# Replacements in a minibinder against a pentapeptide repeat protein

The target is a pentapeptide repeat protein from the Terrabacteria group.

Target sequence: MLSKDALWNCENVTVYDSFISGEYLGWNSKNLTFVNCIIESLQGLCYIDNLKMKNCQLLNTTLAFEYSTVDVQINGNIDSVINPSGGVIRAEGIDELIMDETKIDPEKTQVITGEIKYAV

Starting binder: GYLNFIFPLKKNDGKGAVAEIVIDKETGEVEDIAAYETPEPPGYSDETIEEQAARRVKVVEENPEFNLTEEQKQALREAMAEAVAILNQ

Here is the predicted structure of the unmutated complex.
């Protein structure tokens, strides 16, 4: 059973082996980690300082990672990503990647797609 | 093994809430239900917690990646109803 720390505005939280569904997941959090999780979150995982994800899957999750610093490894595809502040995103593919250089420095985020890159 | 579900929700008074539900994969039985308030939710919702809860269950039921049996789906619906009842106390 999780403590009373919300998955919004939280600090130093790690979630394991869970399915999580809710809009705006993780907003305004610091040091938030997901391991072996499946997440469905419209505009999820934004405004996070030091988001880590290991062996996770995103379902129906659009406009993800906005203004977050990230170190994430995603199994499968990500529907869309918008304006991450920095870090590394690993996924098999991303359907829509939005990086507006007037808002963020695109070179601060490394995007690594896997085998889907070769099929396209 | 277990299916662990976490559903962030937003109450009508502007506070956040979380429903957590643990289901035994082998038996389809609910092993744990927790529901509690949280402070400072982001954003706003015009939906009641009942409407949000129903939408969350529907996402799970309709997504084949969870590969739930009908027994597990029914257990999830019942557990969510209990979680909402706790939040309405």

All structures and binding effects here are computational predictions, with no experimental measurements behind them.

## Proline in place of Phe5, glutamate for Phe7, tyrosine for Pro8

In the binder's first strand, Phe5 and Phe7 contact target Phe19, and Pro8 meets target Trp8, Ile20 and Gly22. The mutant is predicted to bind far worse than the starting design, which serves as the template. No reliable pose emerges, perhaps because proline disrupts strand pairing and glutamate removes aromatic packing.

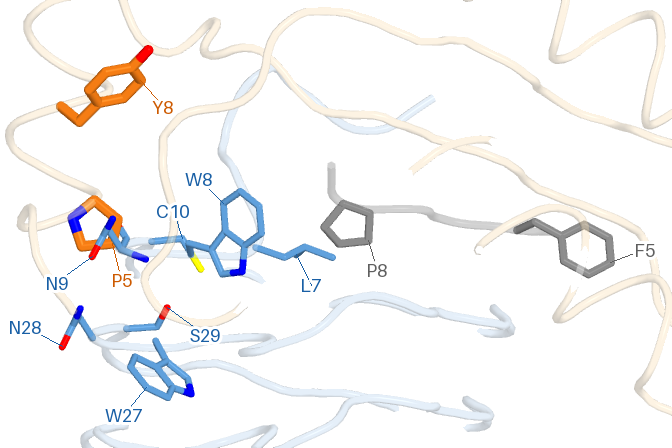
Tyr8 and Pro5, overlaid on the template's pose near target Trp8 and Trp27, with old side chains gray, new ones orange and target residues blue. The close-ups each come from a single predicted structure, whose polar contacts are dashed; only those that persist from model to model count as bonds in the text.

## Alanine in place of Glu20 and Val60, tyrosine for Asp32, isoleucine for Pro42

Binder Glu20 contacts target Leu2, Val60 meets target Phe19, and Asp32 grazes target Met1. Loop residue Pro42 lies against target Trp8, Tyr24 and Trp27. This mutant performs far worse than the template in prediction. Its placement is uncertain, and the alanines may strip away useful packing.

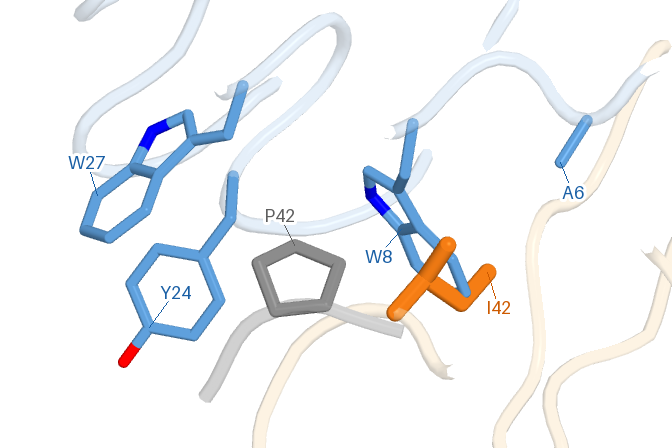
Isoleucine in place of Pro42, overlaid on the template's pose beside target Trp8, Tyr24 and Trp27.

## Tyrosine in place of Glu20 and Ile33, lysine for Arg56, alanine for Val59

Binder Glu20 meets target Leu2, while Ile33 has no stable partner. In the first helix, Arg56 bonds to target Ser21 and Glu23, and Val59 contacts target Glu40. The computed result is a large loss. Without a dependable pose, the cause is unresolved.

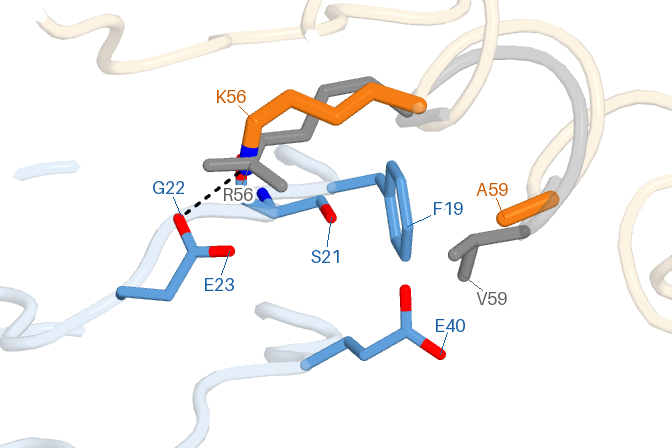
Lys56 and Ala59 near target Ser21, Glu23 and Glu40.

## Aspartate in place of Gly16, tyrosine for Glu40, isoleucine for Arg56, tryptophan for Glu65

Binder Gly16 and Glu40 brush target Trp8, Arg56 engages target Ser21 and Glu23, and Glu65 hydrogen-bonds to target Gln57. The modelled interface is much weaker. The binder finds no settled position, possibly because the added bulk fits poorly.

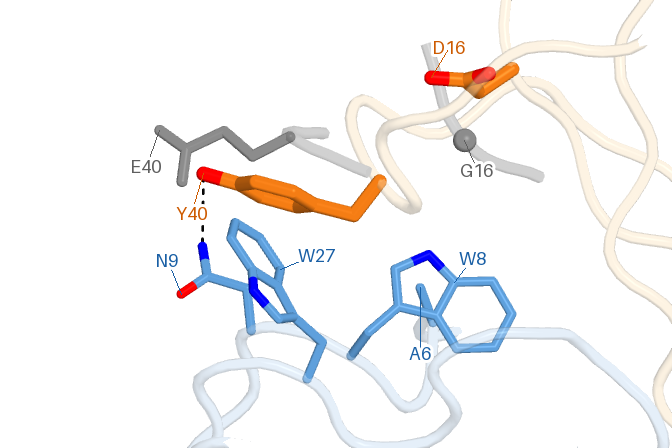
Tyr40 and Asp16 near target Trp8 and Trp27.

## Alanine in place of Asn4, leucine for Ile6, lysine for Arg56, glutamine for Glu65

Binder Asn4 and Ile6 pair with the target backbone at Phe19 and Ser21, and Asn4 also bonds to target Ser18. Arg56 and Glu65 reach target Glu23 and Gln57, respectively. Predicted performance falls far below the template's. No pose is trustworthy; leucine's lower preference for strands may contribute.

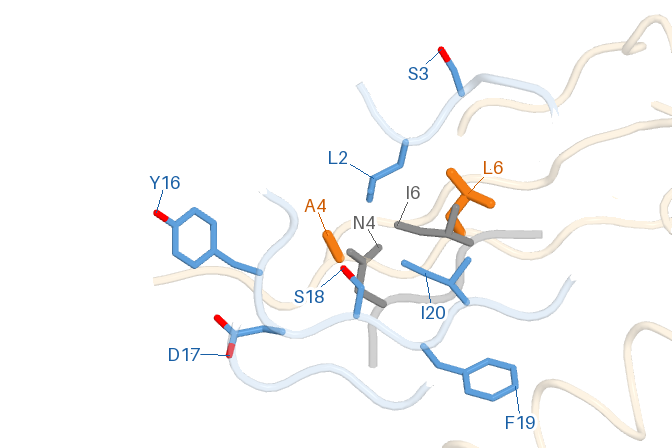
Leu6 and Ala4 near target Leu2, Ser18 and Ile20.

## Aspartate in place of Tyr36, methionine for Glu40, alanine for Glu65

On the binder's third strand, Tyr36 contacts target Ser3 and Lys4, hydrogen-bonding to the Ser3 backbone. Glu40 skims target Trp8, and Glu65 bonds to target Gln57. The calculation gives a loss in binding. Met40 packs against target Trp8, but Asp36 only grazes target Lys4, and the missing hydrogen bonds from binder positions 36 and 65 may outweigh that gain.

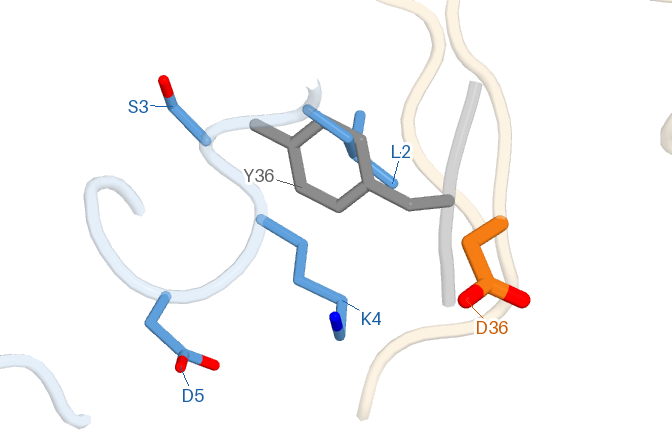
Aspartate in place of Tyr36 near target Ser3 and Lys4.

## Proline in place of Leu9, tryptophan for Tyr36, alanine for Pro41

Binder Leu9 lightly touches target Trp8, Pro41 rests on it, and Tyr36 bonds to target Ser3. The mutant is expected to bind worse. The pose shifts, Trp36 keeps only target Lys4, and binder Asn4 leaves target Ser18. Tyrosine's hydroxyl, which tryptophan lacks, may help position the binder.

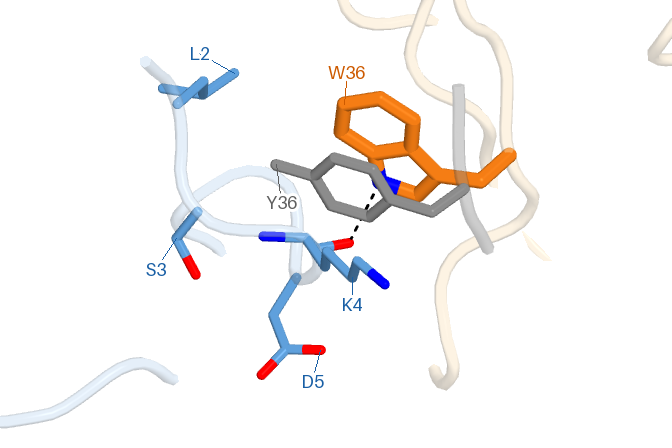
Tryptophan in place of Tyr36 near target Ser3 and Lys4.

## Tryptophan in place of Phe7, phenylalanine for Thr38, tyrosine for Arg56, valine for Asn63

Binder Phe7 meets target Phe19 and Ser21, and Arg56 shares that serine. Thr38 contacts target Ala6, while Asn63 skirts target Leu59. The mutant performs far worse in the model. No convincing pose forms, and larger rings may crowd target Ser21.

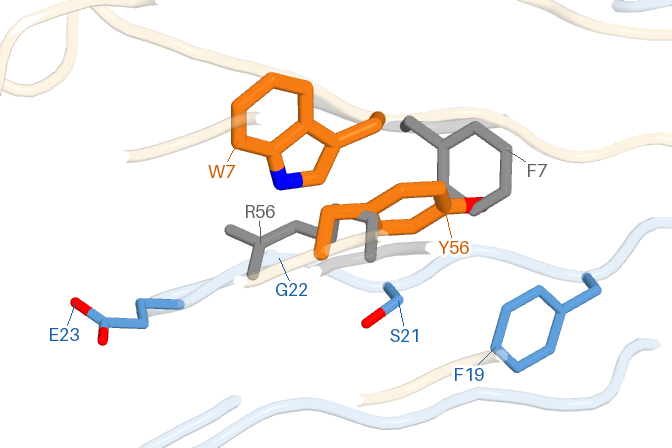
Tyr56 and Trp7 near target Phe19, Ser21 and Glu23.

## Tyrosine in place of Phe7, isoleucine for Thr38 and Phe66

Binder Phe7 and Phe66 both contact target Phe19, with Phe66 also reaching target Ile38; Thr38 meets target Ala6. The predicted result is a large loss. Binder Ile38 reaches target Trp8, but Tyr7 leaves target Phe19 and Ile66 leaves target Ile38, suggesting poorer coverage of this hydrophobic patch.

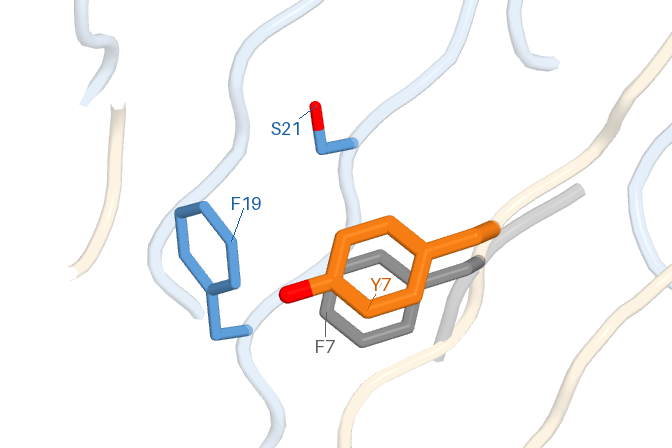
Tyrosine in place of Phe7 beside target Phe19 and Ser21.

## Lysine in place of Glu20, arginine for Glu40, aspartate for Arg56, isoleucine for Val59

Binder Glu20, Glu40 and Val59 lie by target Leu2, Trp8 and Glu40, respectively, and Arg56 forms a salt bridge with target Glu23. Computed binding is far worse. The pose is undetermined, though Asp56 would plausibly repel the nearby target glutamates.

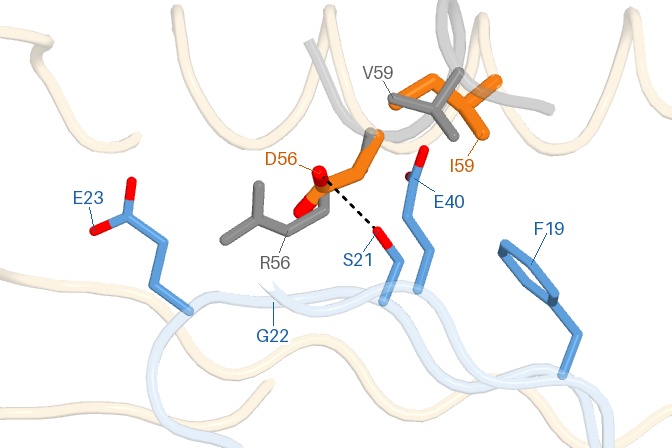
Asp56 and Ile59 near target Glu23 and Glu40.

## Tyrosine in place of Pro8 and Gly16, valine for Leu9, serine for Arg56

Binder Pro8 contacts target Trp8, Leu9 and Gly16 graze it, and Arg56 engages target Ser21 and Glu23. The mutant is predicted to perform far below the template. Tyr8 nevertheless packs among target Leu7, Trp8, Ile20 and Leu25 and pairs with the target Ser21 backbone. Hydrogen bonds from binder Asn4 and Tyr36 and the Arg56 salt bridge disappear, but the contacts do not readily explain so large a loss.

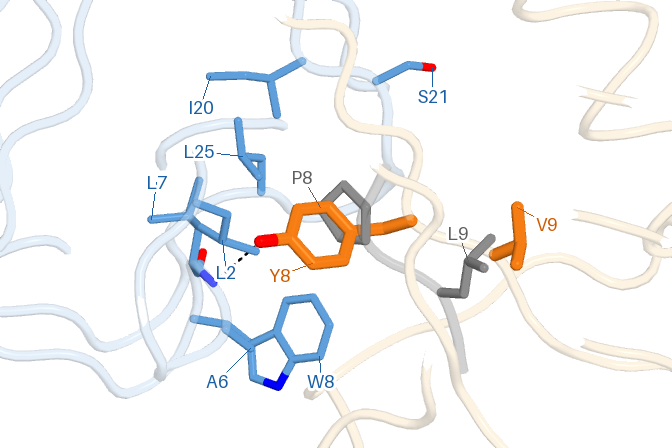
Tyr8 and Val9 near target Leu7, Trp8, Ile20 and Leu25.

## Valine in place of Thr38, proline for Glu40, tyrosine for Asn63

Binder Thr38 contacts target Ala6, while loop residues Glu40 and Asn63 only brush target Trp8 and Leu59, respectively. The modelled result is a gain, and this mutant becomes the template. Val38 packs against target Trp8, where Pro40 makes light contact. Tyr63 covers target Ile38 and Leu59 and hydrogen-bonds to target Gln57. A ring with a polar tip probably suits that mixed surface, although no replacement is tested alone.

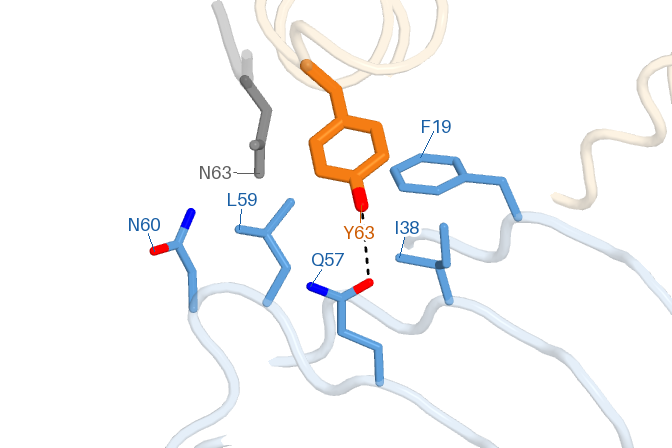
Tyrosine in place of Asn63 beside target Ile38, Gln57 and Leu59.

## Methionine in place of Ile6, proline for Ala17, asparagine for Glu20, aspartate for Pro41

Binder Ile6 and Glu20 contact target Leu2, Ala17 skims target Trp8, and Pro41 meets target Trp8, Tyr24 and Trp27. The mutant is expected to bind far worse. It lacks a credible pose, perhaps because proline distorts the binder's second strand.

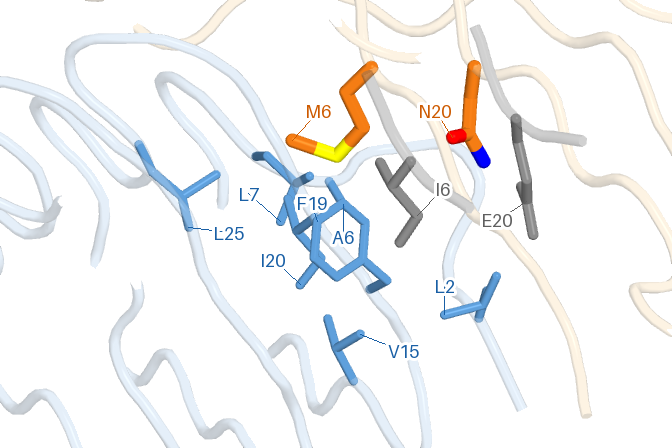
Met6 and Asn20, overlaid on the template's pose near target Leu2, Leu7 and Ile20.

## Tyrosine in place of Asn4, phenylalanine for Pro8, aspartate for Pro41, alanine for Arg56

Binder Asn4 contacts target Ser18, Pro8 and Pro41 meet target Trp8, and Arg56 forms salt bridges with target Glu23 and Glu40. Computed performance is worse than the template's. Tyr4 extends to target Met1, and Phe8 packs among target Leu7, Trp8, Ile20 and Leu25. However, Asp41 loses target Tyr24 and Trp27, and Ala56 scarcely reaches target Ser21, which may cancel those gains.

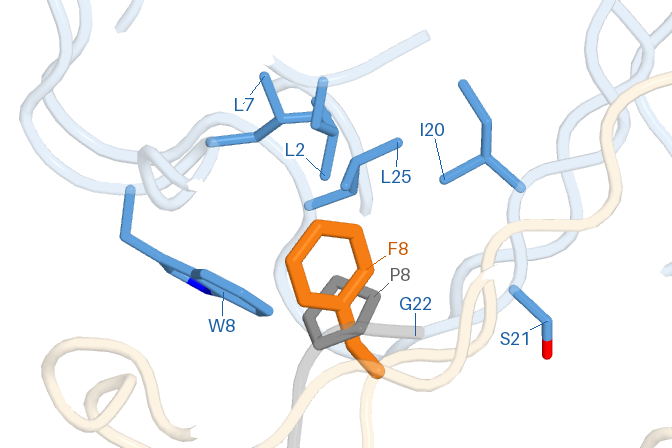
Phenylalanine in place of Pro8 among target Leu7, Trp8, Ile20 and Leu25.

## Phenylalanine in place of Pro8, asparagine for Pro41, methionine for Arg56, isoleucine for Leu76

Binder Pro8 contacts target Leu7, Trp8, Ser21 and Gly22, and Pro41 lies against target Trp8, Tyr24 and Trp27. Arg56 pairs with target Glu23 and Glu40, while Leu76, in the second helix, has no steady partner. The predicted result is a large gain, and this mutant becomes the template.

Phe8 again fills the hydrophobic site and, unlike proline, has a backbone NH available for pairing with target Ser21. Asn41 hydrogen-bonds to the target Tyr24 backbone, Met56 packs against target Ser21 without salt bridges, and Ile76 stays clear of the target. Because Phe8 also occurs in the preceding mutant, any benefit from it seems to depend on the accompanying residues.

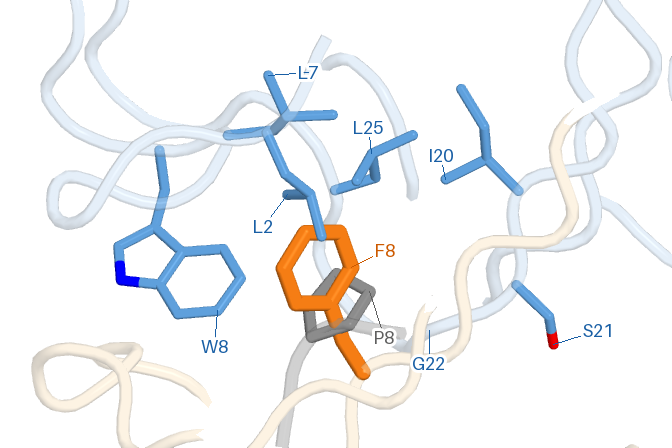
Phenylalanine in place of Pro8 near target Trp8, Ile20, Ser21 and Leu25.

## Glycine in place of Pro40, aspartate for Asn41, serine for Pro42, leucine for Phe66

Binder Pro40 and Asn41 hydrogen-bond to target Trp8 and Tyr24, respectively. Pro42 contacts target Trp27, and Phe66 spans target Phe19 and Ile38. The modelled interface is weaker. Gly40 and Ser42 disengage, Asp41 packs without the hydrogen bond, and Leu66 loses target Ile38. Removing both prolines probably loosens the loop.

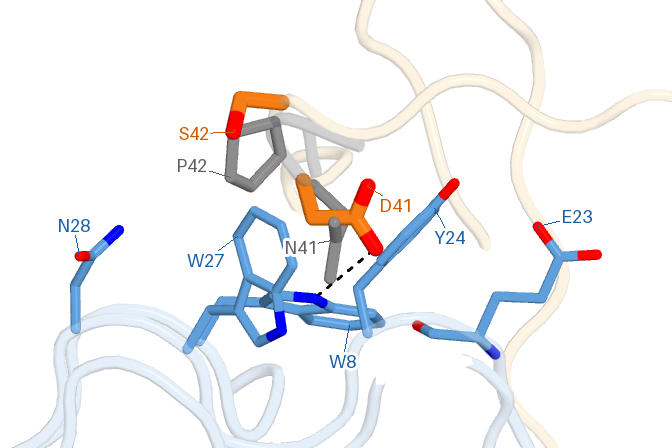
Asp41 and Ser42 near target Trp8, Tyr24 and Trp27.

## The final design and the target's preferences

The best design carries Phe8, Val38, Pro40, Asn41, Met56, Tyr63 and Ile76. It is predicted to bind far better than the starting design, with a confidently modelled interface.

Final binder: GYLNFIFFLKKNDGKGAVAEIVIDKETGEVEDIAAYEVPPNPGYSDETIEEQAARMVKVVEEYPEFNLTEEQKQAIREAMAEAVAILNQ

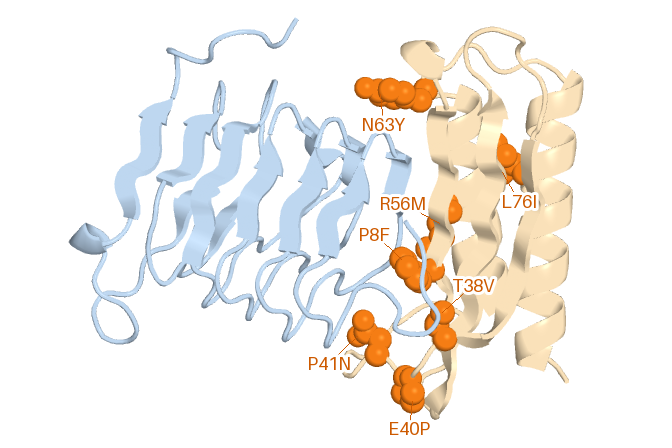
The final complex, with the target pale blue, the binder pale orange and changed side chains as orange spheres.

The predictions favor a binder strand, residues 4 to 8, paired with the target backbone from Asp17 to Ser21. Binder Asn4 supplies hydrogen bonds, while Ile6 and Phe8 cover the hydrophobic surface around target Ile20. Binder Phe5, Phe7, Val60 and Phe66 surround target Phe19, and Tyr63 extends the interface to target Gln57 and Leu59.

Around target Trp8, Tyr24 and Trp27, the models favor binder Val38 and a proline-rich loop with a neutral hydrogen-bond donor at position 41. Methionine suffices at binder position 56, so a positive charge there appears dispensable.

Mutants with new prolines in the binder's strands, aspartate at 41 or 56, smaller residues at 66, or replacements of Ile6, Phe7, Glu20, Tyr36 or Val59 all fare worse in prediction. Since every mutant combines several replacements, these are combinations to avoid, and individual effects remain inferences.